# Editing a minibinder against the YafQ-DinJ toxin

The target was the toxin of the bacterial YafQ-DinJ toxin-antitoxin system.

Target sequence: MRTIRYTAQFKKDFKLAQRRGRNIKLFKEILTALANDQPLDVRYRDHALMGRYSGTRECHVQPDWLLIYRLTEEEVTLVRLGSHADLF

Starting binder sequence: SEEEREISERLKRRQRRALEELLEHIERGGSKALKELDEDMLYKYLEFKIYADDAAEEEDEEERKRKFRKAMRIAREFQRLAEEAARLARQQ

A model of the two together, with the target as the first chain:
């Protein structure tokens, strides 16, 4: 299982998502898959990012609720969590 | 004043140590009980780490106490999940 890390901005994003009452069911599924080095279901539209987020990947937890993360063999780093408008 | 600063720092160290000890206790129990990833436990573990960091970073005493209580509540929820997982494993 990969070690789970997160950025300071992800911590803020996570708390905001909880305050807004986001449904966490799909987030739990994605987190578990990433931690166990399992492929994400195609429904999550996982892909690499460029530009300011170069070196990260993005998946769609739900429409307009995005998770940006980075992987190594040993770690998953949660970078951002939010709407397209919040992250870009 | 220096006395006020020293009292504040002592309280911060005590609170930080309490959170660290609880995290160590949770990780010991969870690590032994789980070979496979449990979605609910993994999420609760992330949630605890986030709110524990939040409490440890807070400089205002009243806010730190409030955040500490929240982190402790999350830790007890994690402990409940870990205990249930261990109970089910013993039934095997």
């Amino acid at each position: 299982m990969r070690t789970i890390r997160y950025t300071a901005q992800f911590k803020k994003d996570f708390k905001l998502a909880q305050r807004r009452g986001r449904n966490i069911k799909l987030f739990k599924e994605i987190l578990t898959a990433l931690a166990n080095d399992q492929p994400l279901d195609v429904r999550y539209r996982d892909h690499a990012l460029m530009g300011r987020y170069s070196g990260t990947r993005e998946c769609h937890v739900q429409p307009d609720w995005l998770l940006i993360y980075r992987l190594t063999e040993e770690e998953v780093t949660l970078v951002r969590l939010g709407s397209h408008a919040d992250l870009f | 004043s220096e006395e006020e600063r020293e009292i504040s720092e002592r309280l911060k160290r005590r609170q930080r140590r309490a959170l660290e000890e609880l995290l160590e206790h949770i990780e010991r129990g969870g690590s032994k009980a789980l070979k496979e990833l449990d979605e609910d436990m993994l999420y609760k573990y992330l949630e605890f780490k986030i709110y524990a960091d939040d409490a440890a970073e807070e400089e205002d005493e009243e806010e730190r106490k409030r955040k500490f209580r929240k982190a402790m509540r999350i830790a007890r929820e994690f402990q409940r999940l870990a205990e249930e997982a261990a109970r089910l494993a013993r039934q095997q």

All structures and binding outcomes described here were computed, not measured.

## 1. E47->N, K49->W and D54->Y

The first candidate carried three edits in binder helix 2. E47 had touched target F14 and hydrogen-bonded to Q18, K49 had lain against target Y6, and D54 had formed a salt bridge with target K15.

Predicted affinity worsened sharply, and the starting design was kept. No reliable pose emerged. Losing the salt bridge or adding two bulky rings may have hurt, but their effects could not be separated.

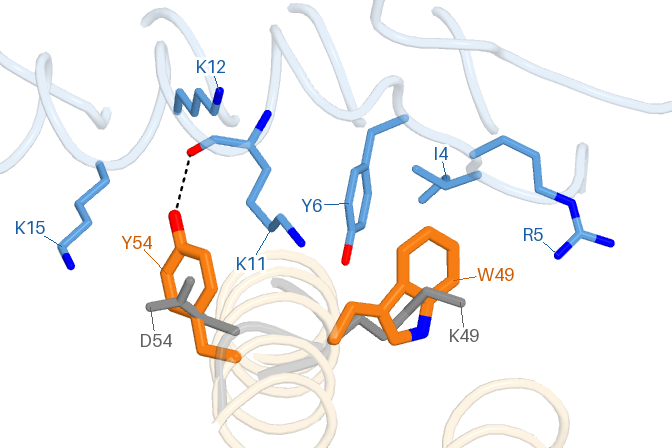
K49->W and D54->Y, with old side chains gray, new ones orange, and target residues including Y6, K11 and K15 blue. Each close-up shows one of several predicted models, with close polar atoms joined by dashes; the description keeps to bonds found in a majority of the models.

## 2. I26->L

I26, in binder helix 1, had no stable target contact. The variant was predicted to associate about as readily as the starting design, which was retained. Leucine also stayed off the target, and a new contact between binder L34 and target M1 brought no evident benefit.

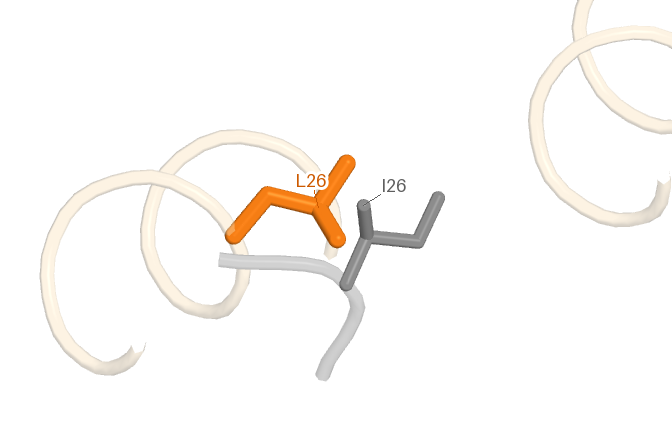
I26->L, with no target residue close enough to draw.

## 3. L46->V

L46, in binder helix 2, had nestled among target Y6, F27, L31 and L78. The candidate roughly tied with the starting design on predicted affinity and was set aside. Valine touched target I4 and L31, while binder L34 again reached target M1. This hydrophobic patch apparently tolerated a smaller nonpolar side chain.

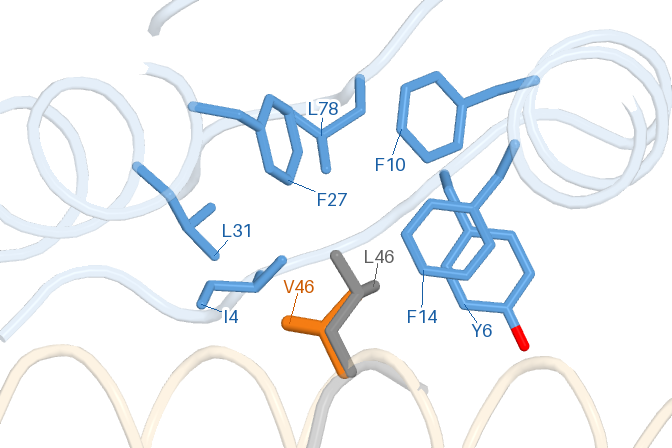
L46->V among target I4, Y6, F27, L31 and L78.

## 4. E9->R

E9, in binder helix 1, had made no lasting contact with the target. Modelled binding was essentially unaltered, and the edit was dropped. Arginine found no partner either, which probably explained why reversing the charge mattered little.

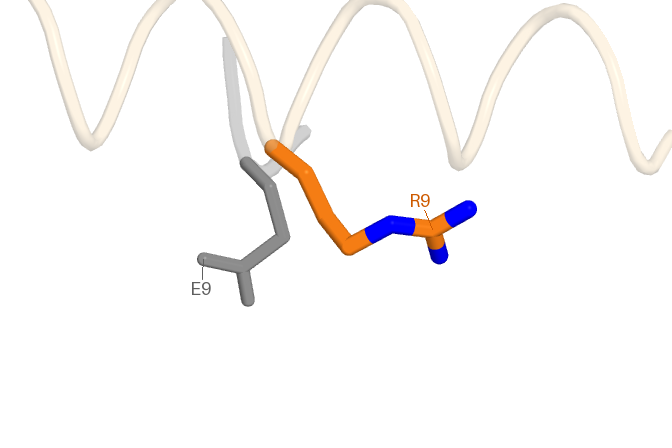
E9->R, with no target residue in drawing range.

## 5. L37->T

L37, in binder helix 2, had only grazed target M1 and T32. The computed outcome was little change in binding, so the starting design stayed. Threonine gave up those marginal contacts, suggesting that they had contributed little.

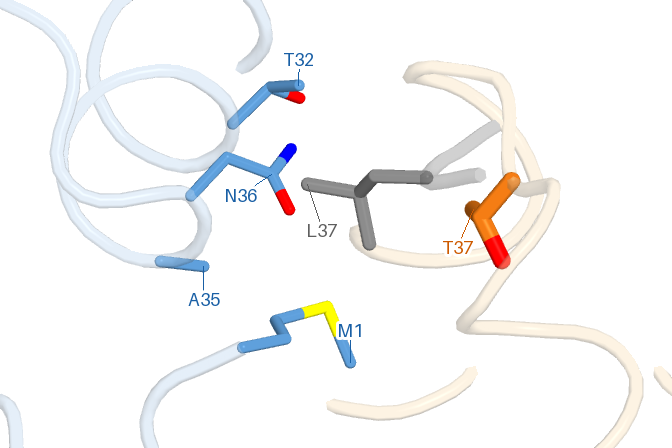
L37->T near target M1, T32, A35 and N36.

## 6. L37->N, D40->E and I50->Y

In binder helix 2, L37 had been peripheral and D40 had formed a salt bridge with target K28. Binder I50 had sat among target Y6, F10, K11 and F14.

Predicted affinity fell steeply, and the candidate was discarded. It could not be placed on the target with confidence. Tyrosine may have crowded the aromatic patch, though that edit was not tested alone.

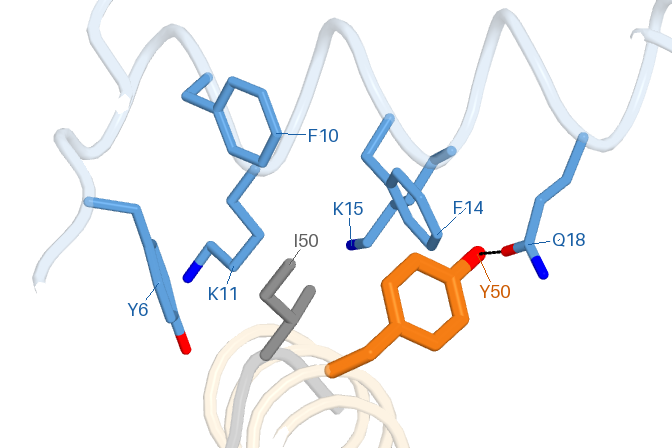
I50->Y beside target Y6, F10, K11 and F14.

## 7. E21->P, E27->R and K49->M

E21 and E27, in binder helix 1, had lacked stable target contacts. K49, in helix 2, had met target Y6 through packing and a backbone hydrogen bond.

The variant was predicted to associate more readily than the starting design and became the best design so far, with all three edits carried forward. M49 kept the Y6 contacts and added target I4, plausibly because methionine suited that nonpolar surface. R27 hydrogen-bonded to the side chain and backbone of target N36, while P21 stayed off the target. Binder L23 gained contacts with target M1 and N36, whereas binder E39 and D54 lost packing against target K28 and K15, respectively. No single edit could be credited.

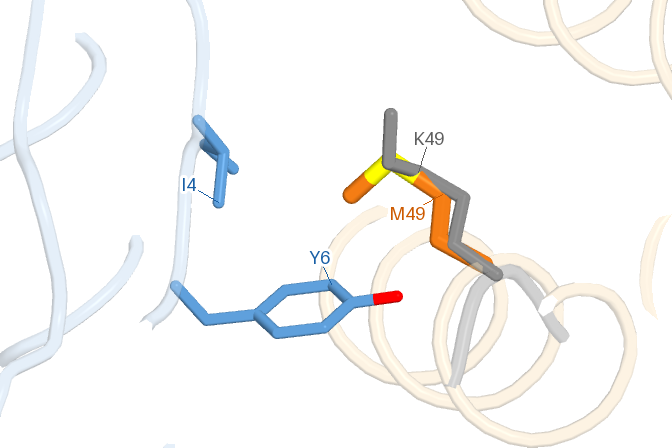
K49->M beside target I4 and Y6.

## 8. Y43->E

Y43, in binder helix 2, had rested against target F14, I24, F27 and K28 and hydrogen-bonded to Q18.

Against the best design so far, the candidate lost heavily on predicted affinity and was rejected. Glutamate touched only target K28, forming a salt bridge. The pose shifted, and binder L23 and R27 lost hydrogen bonds to target N36. An ion pair apparently could not replace a ring covering hydrophobic surface.

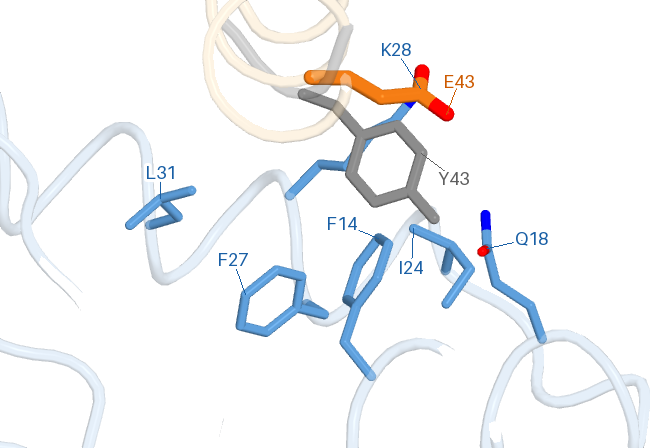
Y43->E among target F14, Q18, I24, F27 and K28.

## 9. E47->D

E47, in binder helix 2, had contacted target F14 and hydrogen-bonded to Q18. Modelled binding improved, and this candidate became the best design so far.

Aspartate kept both contacts with a side chain one carbon shorter. Binder L46 gained target F10, while binder L46, M49 and I50 each lost an interaction with target Y6. The helix may have settled differently, but the contacts did not clearly explain the gain.

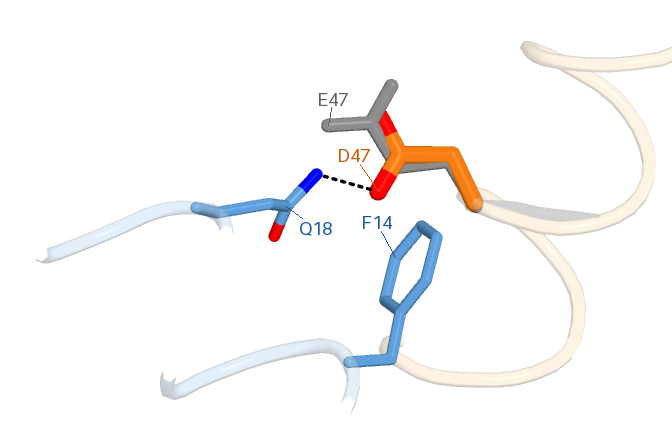
E47->D beside target F14 and Q18.

## 10. Y45->V

Y45, in binder helix 2, had brushed target M1 and I4. The predicted outcome was no appreciable change in binding, and tyrosine was retained. Valine made no stable contact, and binder M49 traded its backbone hydrogen bond to target Y6 for packing. The ring seemed dispensable here.

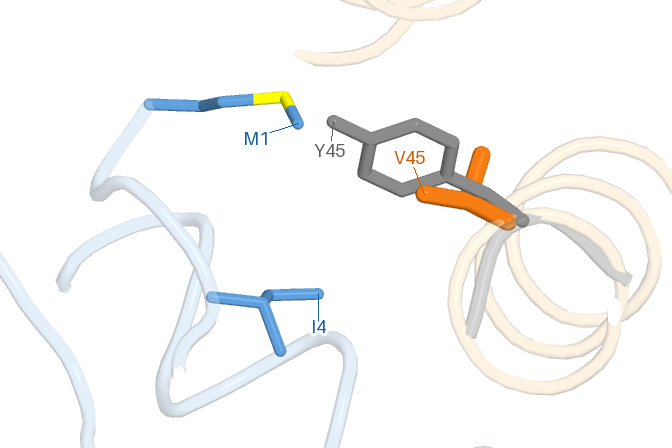
Y45->V near target M1 and I4.

## 11. R27->Y, Y43->E and I50->F

Binder R27 had hydrogen-bonded to target N36, while binder Y43 and I50 had covered the hydrophobic surface around target F14.

Predicted affinity worsened greatly, and none of the edits was kept. No dependable pose was found. Y43->E had been damaging alone and might have accounted for the loss, leaving the other two edits unresolved.

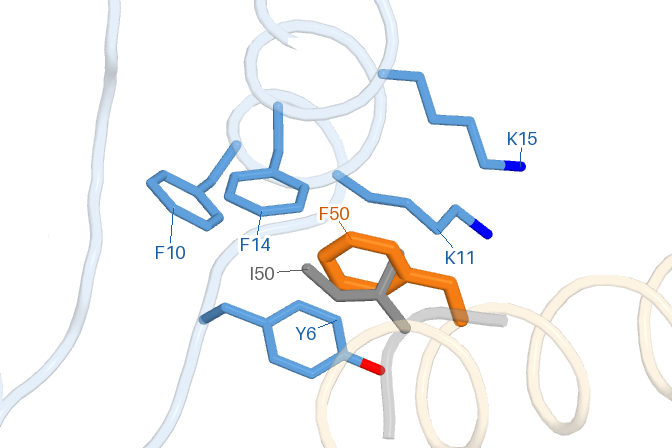
I50->F beside target Y6, F10, K11 and F14.

## 12. E39->K

E39, in binder helix 2, had touched target T32 and the similarly charged E29. The variant was expected to associate about as readily as the best design so far and was not adopted. Lysine kept both contacts. Removing the apparent repulsion brought no clear gain, perhaps because water already screened the charges.

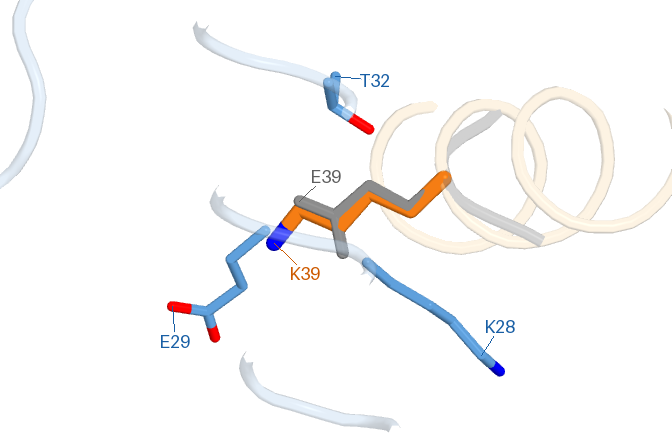
E39->K near target K28, E29 and T32.

## 13. E20->D, L46->R and I50->L

E20, in binder helix 1, had skimmed target M1. In helix 2, L46 had contacted target F10, F14, F27, L31 and L78, and I50 had met target Y6, F10, K11 and F14.

The candidate lost by a wide margin on predicted affinity and was dropped. Its pose was uncertain. Burying arginine's charge in a hydrophobic patch was a likely cause, although no candidate isolated it.

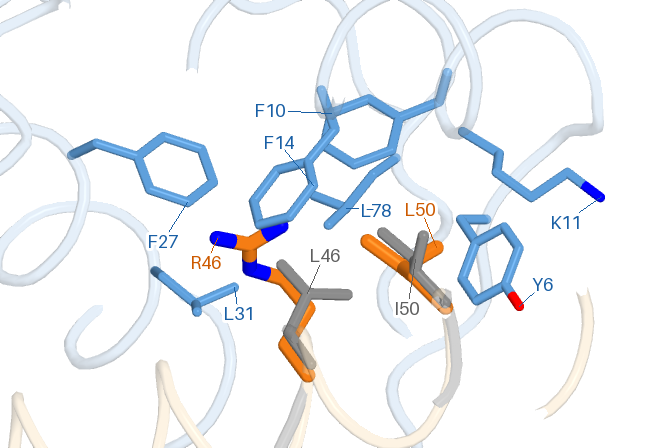
L46->R and I50->L, overlaid on the earlier pose, among target Y6, F10, F14, F27 and L31.

## 14. R27->E

R27, in binder helix 1, had lain against target N36 and hydrogen-bonded to it. Modelled binding was largely unaltered, and arginine stayed. The restored glutamate made no stable contact, suggesting that R27's bonds were not needed for the gain in candidate 7.

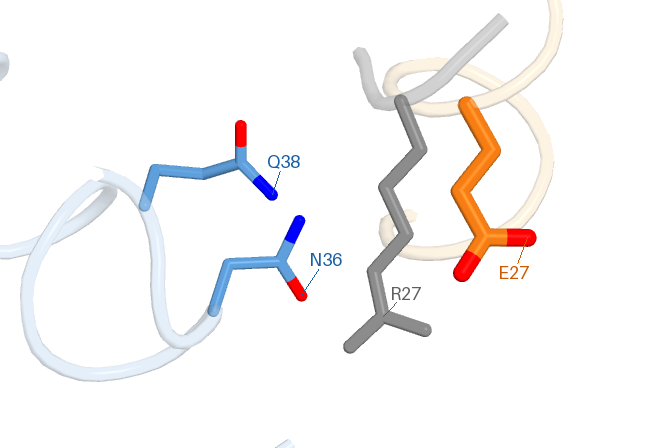
R27->E near target N36 and Q38.

## 15. E20->F, L23->T and D53->L

In binder helix 1, E20 had grazed target M1, and L23 had contacted target M1 and N36. D53, in helix 2, had touched and hydrogen-bonded to target Y6.

The computed outcome was a large decline in binding, and the edits were discarded. No trustworthy pose remained. Losing aspartate's hydrogen bond or leucine's nonpolar contact could have contributed, but the cause was not isolated.

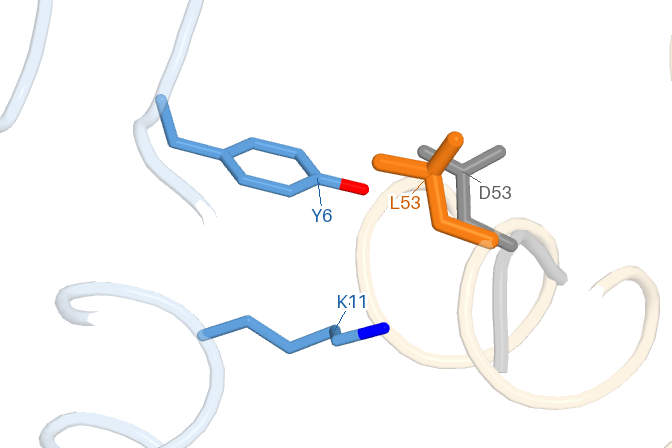
D53->L, overlaid on the earlier pose, beside target Y6 and K11.

## 16. Q79->D

Q79, in binder helix 3, had no persistent target contact. Predicted affinity was roughly maintained, and the edit was not kept. Aspartate also stayed off the target. Binder E20 and Y45 gained packing around target M1, and binder M49 lost its backbone hydrogen bond to target Y6, with no evident net effect.

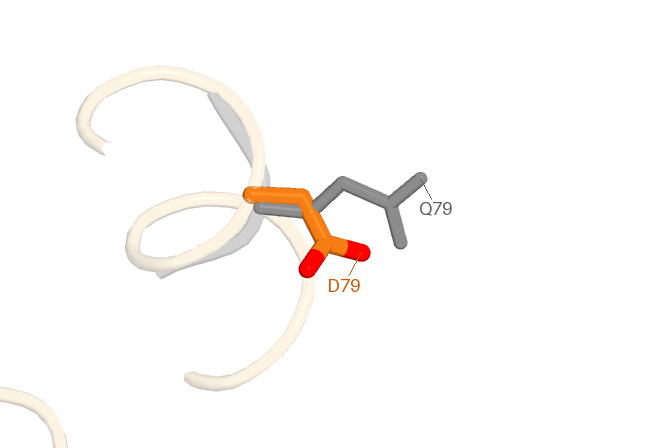
Q79->D, with no target residue near enough to show.

## The final design and what the predictions favored

Candidate 9 was the best overall. It carried E21->P, E27->R, E47->D and K49->M, and was predicted to bind far better than the starting design, with a confidently modelled interface.

Final binder sequence: SEEEREISERLKRRQRRALEPLLEHIRRGGSKALKELDEDMLYKYLDFMIYADDAAEEEDEEERKRKFRKAMRIAREFQRLAEEAARLARQQ

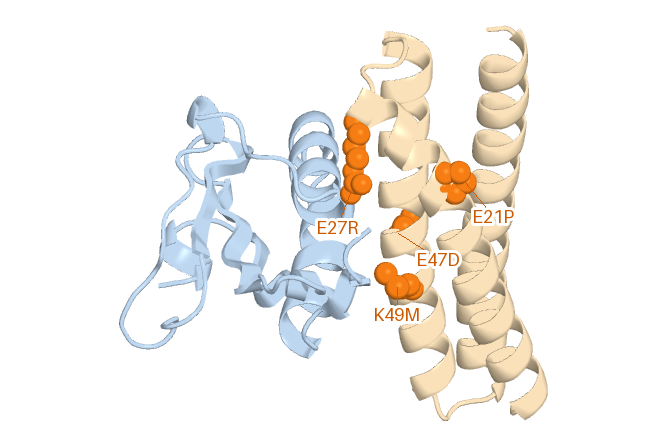
The final complex, with the target pale blue, the binder pale orange and side chains changed from the start as orange spheres.

The predictions favored a helix presenting a hydrophobic face, binder L42, Y43, L46 and I50, to the target surface around F10, F14, F27 and L31. Tyrosine was strongly preferred to glutamate at position 43, and position 46 accepted leucine or valine. Aspartate outperformed glutamate at 47, while the support for methionine at 49 came only from a combined edit. Isoleucine remained the safest choice at 50, although its replacements all came with other edits.

Polar contacts bordered this face. Binder D40, D54 and E57 paired with target lysines, binder Y43, D47 and Y51 hydrogen-bonded to target Q18, and binder D53 to target Y6. Helix 1 added contacts around target M1 and N36. Single edits at binder positions 9, 26, 27, 37, 39, 45 and 79 made little difference. The predictions argued most clearly against replacing the ring at 43 with an acid and, more tentatively, against charge at 46, aromatic bulk at 49 or 50, and removing the acids at 53 and 54.